Mutating a nanobody against a DUF7344 domain

A binding site that mixes exposed hydrocarbon with charged side chains poses two problems at once: a binder has to cover the nonpolar surface, and it has to compensate any charge that it strips of water. The largely helical site considered here, on a DUF7344 domain-containing protein from Natrialbaceae, was of this kind.

Target sequence: MDPPQLPSTGSDTGPEVLDDAFLALRDRTRRYVCYFLLEHGTASLSEVADVITGWIHATDGGIVEPQCRTNQYSNLVHTHVPRLVETGVVRHDEETETLSLDSCPELVRDVIARACEAETGT

Starting nanobody: EVQLVESGGGLVQAGGSLRLFCAASGFTSSNSFFAWLRQAPGKRREWVALISSSGNTTYAKSVKDRFTISRDNAKNTVSLQMNSLKPEDTAIYFCAKIDITPDTLDVSWGQGTQVTVSS

The two are predicted to dock like this:
Amino acid sequence: MDPPQLPSTGSDTGPEVLDDAFLALRDRTRRYVCYFLLEHGTASLSEVADVITGWIHATDGGIVEPQCRTNQYSNLVHTHVPRLVETGVVRHDEETETLSLDSCPELVRDVIARACEAETGT
Amino acid sequence: EVQLVESGGGLVQAGGSLRLFCAASGFTSSNSFFAWLRQAPGKRREWVALISSSGNTTYAKSVKDRFTISRDNAKNTVSLQMNSLKPEDTAIYFCAKIDITPDTLDVSWGQGTQVTVSS
């Protein structure tokens, strides 16, 4: 039997809420979205998609075929960012049309911050 | 498969101290974290402390300056030193390990150890 459903804002919640957030972060592209938002605060979906697509390809050091970039951009816009919003890691502010890190559990946010340092070399 | 075993729980009087241990086995990434969480009767599970592979620590406000998390990377263990214990610290304490690689992020949970602080 699953634990009782609890609010997810800013406090420790049941294992399902933490598991959902960490499952969203299993993908490197989704982690890099969070790293960008951590450093820059807020951004539009288009800005995030453009920067992160370029950042991931530049980090890999390979030659980017046009079809590969188009596929990456589409996956980011239609799959990755929506997944992060659905799980409460990222918030979409419909009044301003911007994205930012949500008030996900403090543990998740601290992991994002420390993982950013390790994965991006800061 | 990562397995975590907690130990060191027990009954202690208010104002006392207790040290929890957690031993991890199995896979370990170079970008890993240990965390302690706790769940009091009738309450939600809450975060207590986090330590990165490089030794950086963060604490929940309710335990800051009273609890100290430390890790031994060679033994793949983490400990939580709990000082100035209060009845409000009574809970089941869980160890967690988070391993990040370029391809994934894996979370492993321990079964928990009971800490009871009598007033």
């Amino acid at each position: 039997m699953d634990p009782p459903q609890l609010p997810s804002t800013g406090s420790d919640t049941g294992p399902e809420v933490l598991d959902d957030a960490f499952l969203a972060l299993r993908d490197r592209t989704r982690r890099y979205v969070c790293y960008f938002l951590l450093e820059h605060g807020t951004a539009s979906l288009s800005e995030v998609a453009d920067v992160i697509t370029g950042w991931i390809h530049a980090t890999d050091g390979g030659i980017v075929e046009p079809q590969c970039r188009t596929n990456q951009y589409s996956n980011l816009v239609h799959t990755h960012v929506p997944r992060l919003v659905e799980t409460g890691v990222v918030r979409h502010d419909e009044e301003t049309e911007t994205l930012s890190l949500d008030s996900c559990p403090e543990l998740v946010r601290d992991v994002i911050a420390r993982a950013c340092e390790a994965e991006t070399g800061t | 498969e990562v397995q975590l075993v907690e130990s060191g729980g027990g009954l202690v009087q208010a104002g006392g101290s207790l040290r929890l241990f957690c031993a991890a086995s199995g896979f370990t990434s170079s970008n890993s974290f240990f965390a302690w969480l706790r769940q009091a009767p009738g309450k939600r599970r809450e975060w207590v402390a986090l330590i990165s592979s490089s030794g950086n620590t963060t604490y929940a406000k309710s335990v800051k300056d009273r609890f100290t998390i430390s890790r031994d990377n060679a033994k793949n263990t983490v400990s939580l030193q709990m000082n100035s214990l209060k009845p409000e610290d009574t809970a089941i304490y869980f160890c967690a390990k988070i391993d990040i690689t370029p391809d994934t992020l894996d979370v492993s949970w321990g079964q928990g150890t009971q800490v009871t602080v009598s007033s």

All structures and outcomes below came from computational prediction, and none was confirmed by experiment. Each variant was built on the baseline, the best design up to that point. Mutations were always in the binder, and residues are numbered sequentially along each chain, not by an antibody scheme.

1. Phe33→Pro, Pro102→Arg and Leu105→Gln were introduced together. Phe33 had rested on target Val111 and Arg114, Pro102 had made a backbone hydrogen bond to target Arg31, and Leu105 had covered target Phe22, Leu25 and Arg26. The variant was predicted to bind far less tightly than the baseline and was discarded. It had no reliable pose, but lost nonpolar packing was a plausible cause.

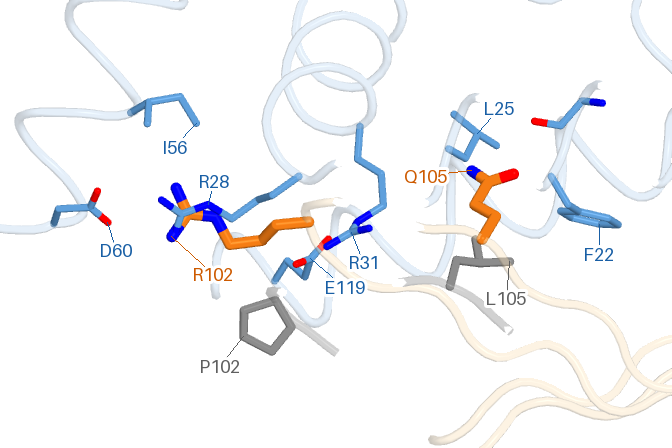
Leu105→Gln and Pro102→Arg, overlaid on the earlier pose near target Phe22, Leu25, Arg28 and Arg31, with old side chains gray, new ones orange and target residues blue. Each close-up shows one of several predicted models, with close polar atoms joined by dashes; the text follows the consensus of the predictions, so the two can differ.

2. Asn31→Tyr altered a contact with target Ala118, and Thr58→Pro replaced a residue that grazed target Asp110 and Arg114. Once both were in the sequence, predicted affinity was lower, and the baseline stood. The new contacts were uncertain; the ring may have been too bulky, or proline may have distorted the backbone.

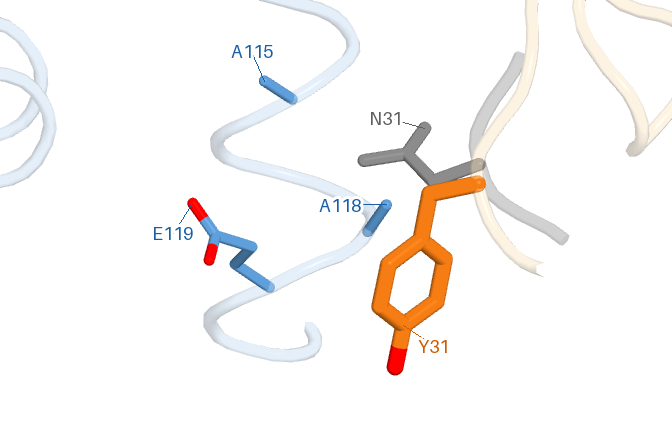
Asn31→Tyr beside target Ala115, Ala118 and Glu119.

3. Thr101→Trp was paired with Leu105→Glu. Thr101 had formed a backbone hydrogen bond to target Arg31, while Leu105 had lain against target Phe22, Leu25 and Arg26. The pair greatly weakened predicted binding and was dropped. No dependable complex emerged, although a carboxylate would probably be costly on that partly nonpolar patch.

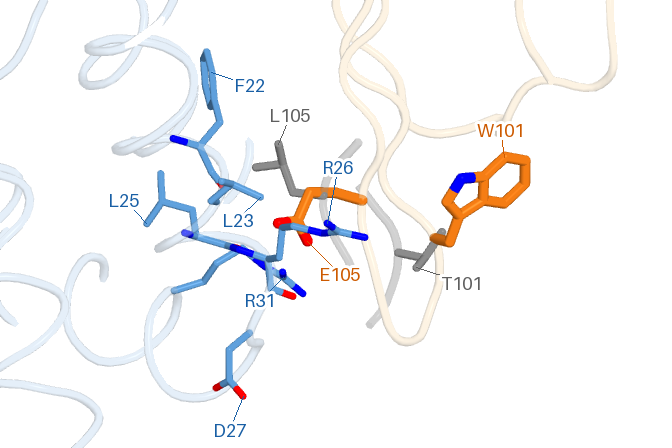
Leu105→Glu and Thr101→Trp, overlaid on the earlier pose near target Phe22, Leu25, Arg26 and Arg31.

4. Asn31→Asp and Val107→Ile changed residues that touched target Ala118 and Phe22, respectively. Under these mutations, modelled binding was far worse, and neither was kept. Without a trustworthy pose, contacts could not explain so large an effect, though target Glu119 might have repelled the aspartate.

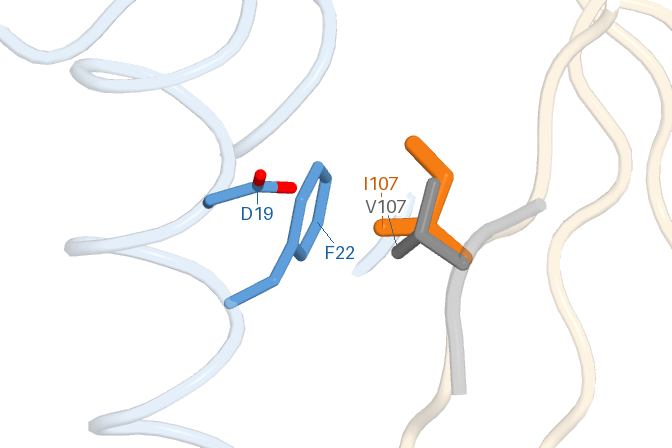
Val107→Ile beside target Asp19 and Phe22.

5. Asn31→Ile, Pro102→Tyr and Val107→Trp replaced the partners of target Ala118, Arg31 and Phe22, respectively. The set was a predicted upgrade to binding and became the baseline. Ile31 packed against target Ala118 and Glu119. Tyr102 kept the backbone bond and added packing and a hydrogen bond with target Arg28, while Trp107 spread over target Leu18, Asp19 and Phe22, hydrogen-bonding to Asp19. Elsewhere, binder Thr58 gained a hydrogen bond to target Asp110, and binder Asp106 lost its salt bridge to target Arg26. Better packing may have helped, but no single mutation could be credited.

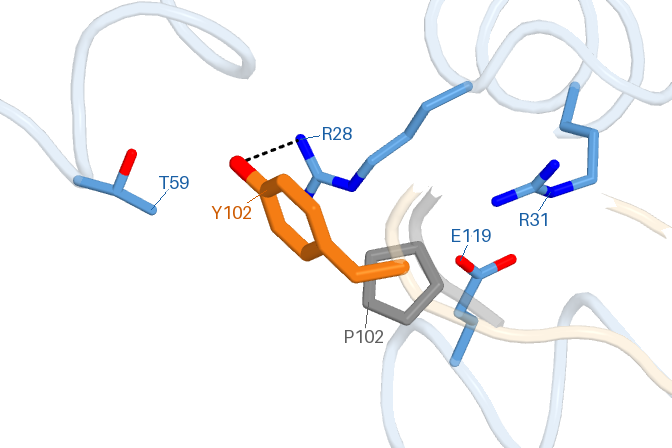
Pro102→Tyr beside target Arg28 and Arg31.

6. Ile100→Met, Asp103→Phe and Thr104→Tyr all fell in CDR3, the third binding loop. Ile100 had leaned on target Arg31, Asp103 had brushed target Arg26 and Arg31, and Thr104 had hydrogen-bonded to that same Arg26. This variant was expected to bind far less tightly and was set aside. It could not be placed with confidence; two added rings perhaps crowded the loop.

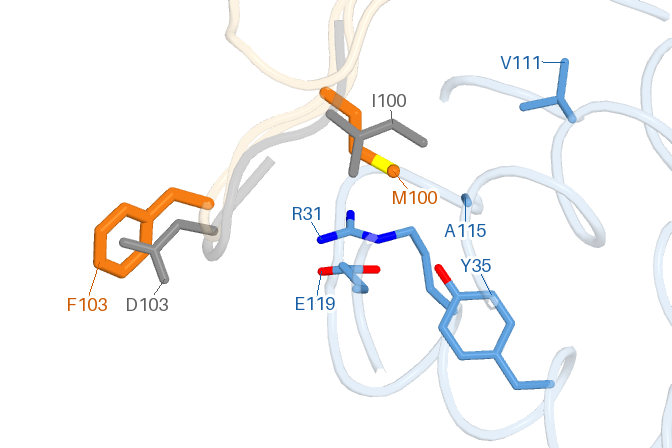
Ile100→Met and Asp103→Phe near target Arg31, Tyr35 and Ala115.

7. Phe33→Ile and Leu105→Asp changed the ring lying on target Val111 and Arg114 and the leucine on target Phe22, Leu25 and Arg26. With both in place, computed affinity was much lower, so the baseline remained. No convincing pose was found, and a charge at binder position 105 was again a likely liability.

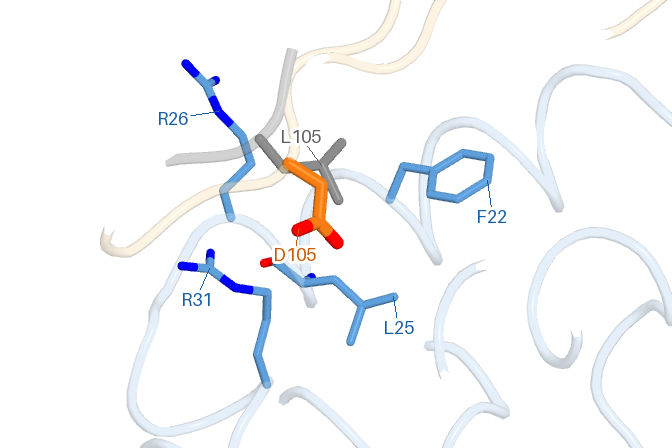
Leu105→Asp, overlaid on the earlier pose near target Phe22, Leu25 and Arg26.

8. Thr104→Glu and Leu105→Gln altered neighbors that both hydrogen-bonded to target Arg26, the leucine through a backbone bond alongside its packing. The mutations sharply weakened predicted binding and were rejected. The geometry was unresolved, but the result suggested that even an uncharged polar group was a poor substitute for leucine.

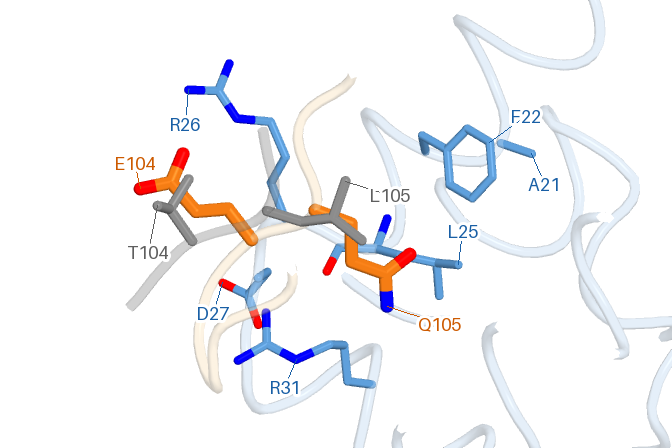
Leu105→Gln and Thr104→Glu, overlaid on the earlier pose near target Phe22, Leu25 and Arg26.

9. Ile31→Met, Ile100→Gln and Trp107→Phe came next. Ile31 had touched target Ala118 and Glu119, Ile100 target Arg31, and Trp107 target Leu18, Asp19 and Phe22. Under this combination, modelled binding was much worse, and the baseline held. With no reliable structure, the cause could not be traced.

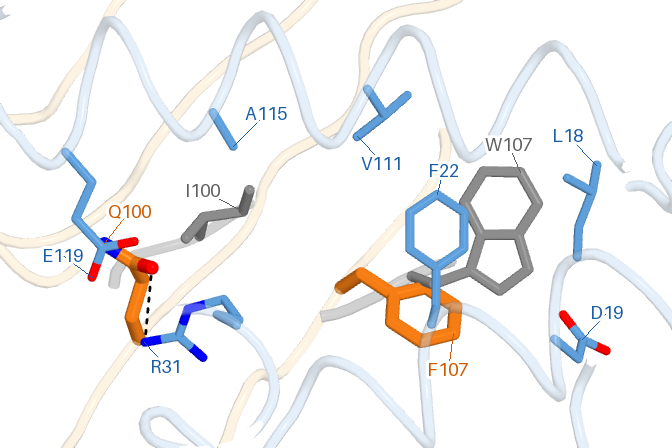
Trp107→Phe and Ile100→Gln near target Leu18, Asp19, Phe22 and Arg31.

10. Ile98→Leu reshaped a side chain touching target Phe22 and Val111, and Thr104→Asp replaced a hydrogen-bond partner of target Arg26. The pair was a predicted downgrade and was not retained. Binder Asp104 and Asp106 both formed salt bridges with that arginine, but Leu98 lost target Phe22. Binder Trp47 lost target Glu106, and Trp107 lost its packing on target Leu18 and its hydrogen bond to Asp19. These losses apparently outweighed the new ion pairs.

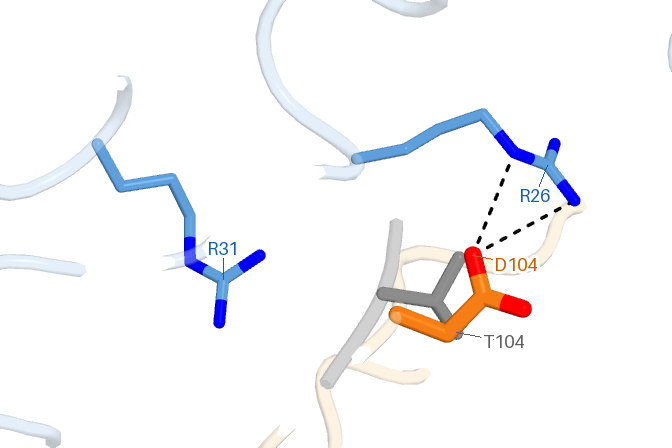
Thr104→Asp beside target Arg26 and Arg31.

11. Ala35→Arg accompanied Tyr102→Leu and Leu105→Glu. Ala35 had scarcely reached target Leu107, Tyr102 had engaged target Arg28 and Arg31, and Leu105 had occupied the patch around target Phe22. The variant was predicted to bind far less tightly and was discarded. Its pose was uncertain, but placing charges beside nonpolar surface probably contributed.

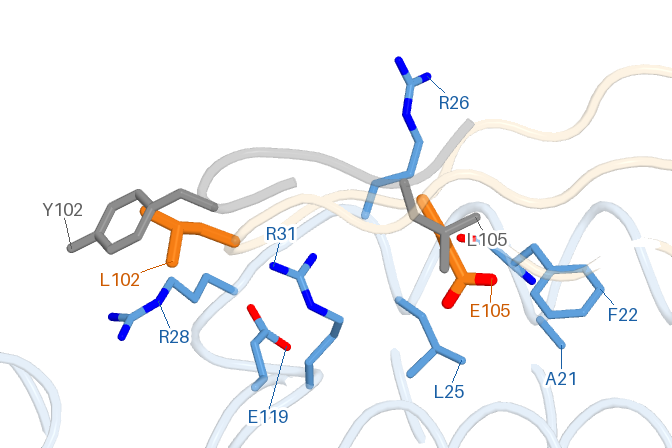
Leu105→Glu and Tyr102→Leu, overlaid on the earlier pose near target Phe22, Leu25, Arg28 and Arg31.

12. Thr58→Ser and Thr104→Asp replaced hydrogen-bond partners of target Asp110 and Arg26, respectively. Once they were in the sequence, predicted affinity was higher, and both were carried forward. Ser58 preserved its bond. Asp104 made a salt bridge to target Arg26 and backbone hydrogen bonds with target Arg26 and Arg31, while binder Trp109 gained contact with target Pro15. A short acid seemed to suit these arginines, which cast suspicion on Ile98→Leu in variant 10, although neither comparison isolated one mutation.

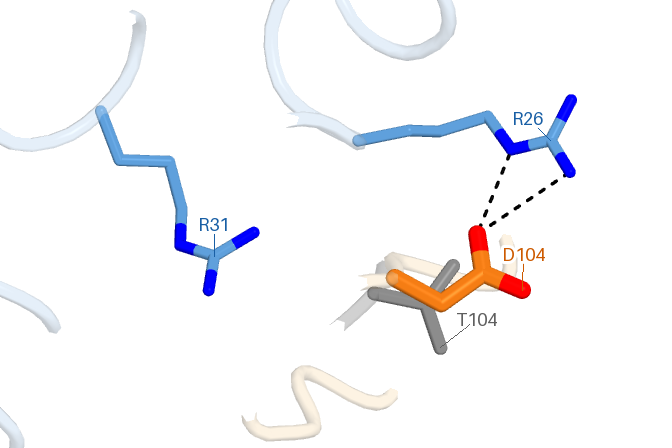
Thr104→Asp with target Arg26 and Arg31.

13. Ser52→Asp in CDR2 and Asp106→Glu in CDR3 changed residues that had no persistent target contact in the baseline. Together they strengthened predicted binding and gave a new baseline. Asp52 packed against target Arg114 and formed a salt bridge with it, despite the like charge of target Glu117 nearby; Glu106 made no lasting contact. Binder Ile100 gained target Ala115, and binder Asn56 lost target Arg114. The salt bridge was a plausible explanation, though the mutations were not tested separately.

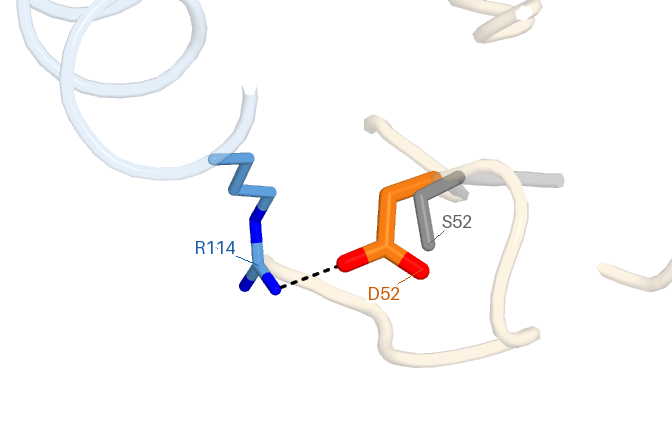
Ser52→Asp beside target Arg114.

14. Tyr102→Pro and Trp107→Val restored two starting residues. By now Tyr102 touched target Arg28, Arg31 and Asp60, and Trp107 covered target Leu18, Asp19, Phe22 and Leu107. Under the reversions, modelled binding was about the same, and the baseline kept both aromatic residues. Pro102 retained only the backbone bond to target Arg31, and Val107 only the contact with target Phe22. The rings together thus seemed to add little here, hinting that Ile31 had mattered in variant 5.

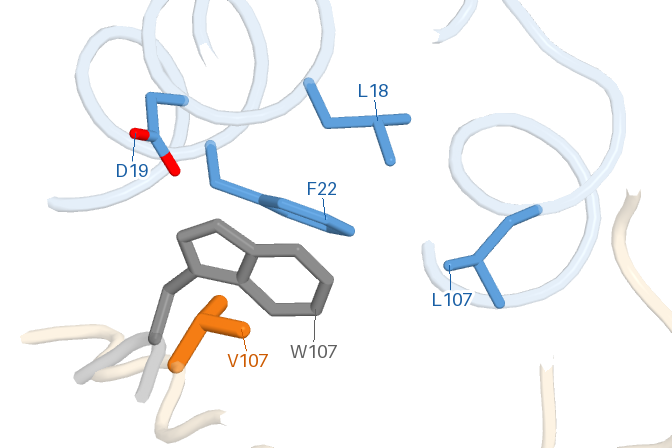
Trp107→Val beside target Leu18, Asp19, Phe22 and Leu107.

15. Ile31→Lys changed the residue on target Ala118 and Glu119, and Asp104→Trp the one bonded to target Arg26 and Arg31. The pair was a large predicted downgrade and was dropped. Lys31 found no stable partner, and Trp104 merely lay against target Arg26. Binder Leu105 shifted from that arginine to target Arg31, which binder Ile100 released, while binder Tyr102 regained a hydrogen bond to target Arg28. Losing both the salt bridge and the isoleucine packing probably explained the decline.

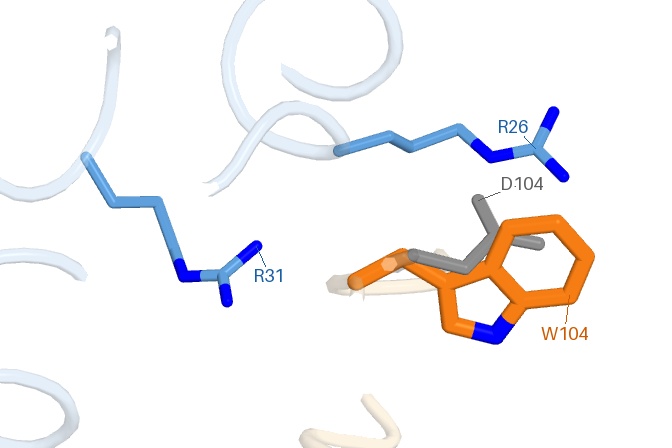
Asp104→Trp beside target Arg26 and Arg31.

The best design was variant 13, which had a confidently modelled interface and was predicted to bind far better than the start. It carried Asn31→Ile, Ser52→Asp, Thr58→Ser, Pro102→Tyr, Thr104→Asp, Asp106→Glu and Val107→Trp.

Final sequence: EVQLVESGGGLVQAGGSLRLFCAASGFTSSISFFAWLRQAPGKRREWVALIDSSGNTSYAKSVKDRFTISRDNAKNTVSLQMNSLKPEDTAIYFCAKIDITYDDLEWSWGQGTQVTVSS

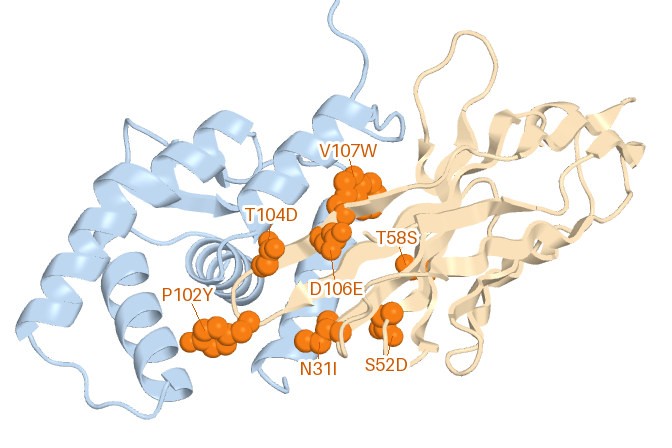
The final complex, with the target pale blue, the binder pale orange and side chains that differ from the start as orange spheres.

For this target, the predictions favored a nonpolar center bordered by acids facing arginines. The center set binder Leu105 on target Phe22 and Leu25, binder Phe33 and Ile98 on target Val111, and binder Leu37, Trp47 and Leu50 on target Leu107. At the border, binder Asp104 paired with target Arg26 and binder Asp52 with target Arg114, while a small hydroxyl side chain at position 58 reached target Asp110 and isoleucine at position 31 covered target Ala118. Binder positions 102 and 107 accepted either tyrosine with tryptophan or proline with valine. The clearest thing to avoid was a polar or charged residue at binder position 105. Aromatic residues at 104, charges at 31 and replacements of Phe33, Ile98 or Ile100 also accompanied weaker predicted binding, though each was seen only alongside other mutations.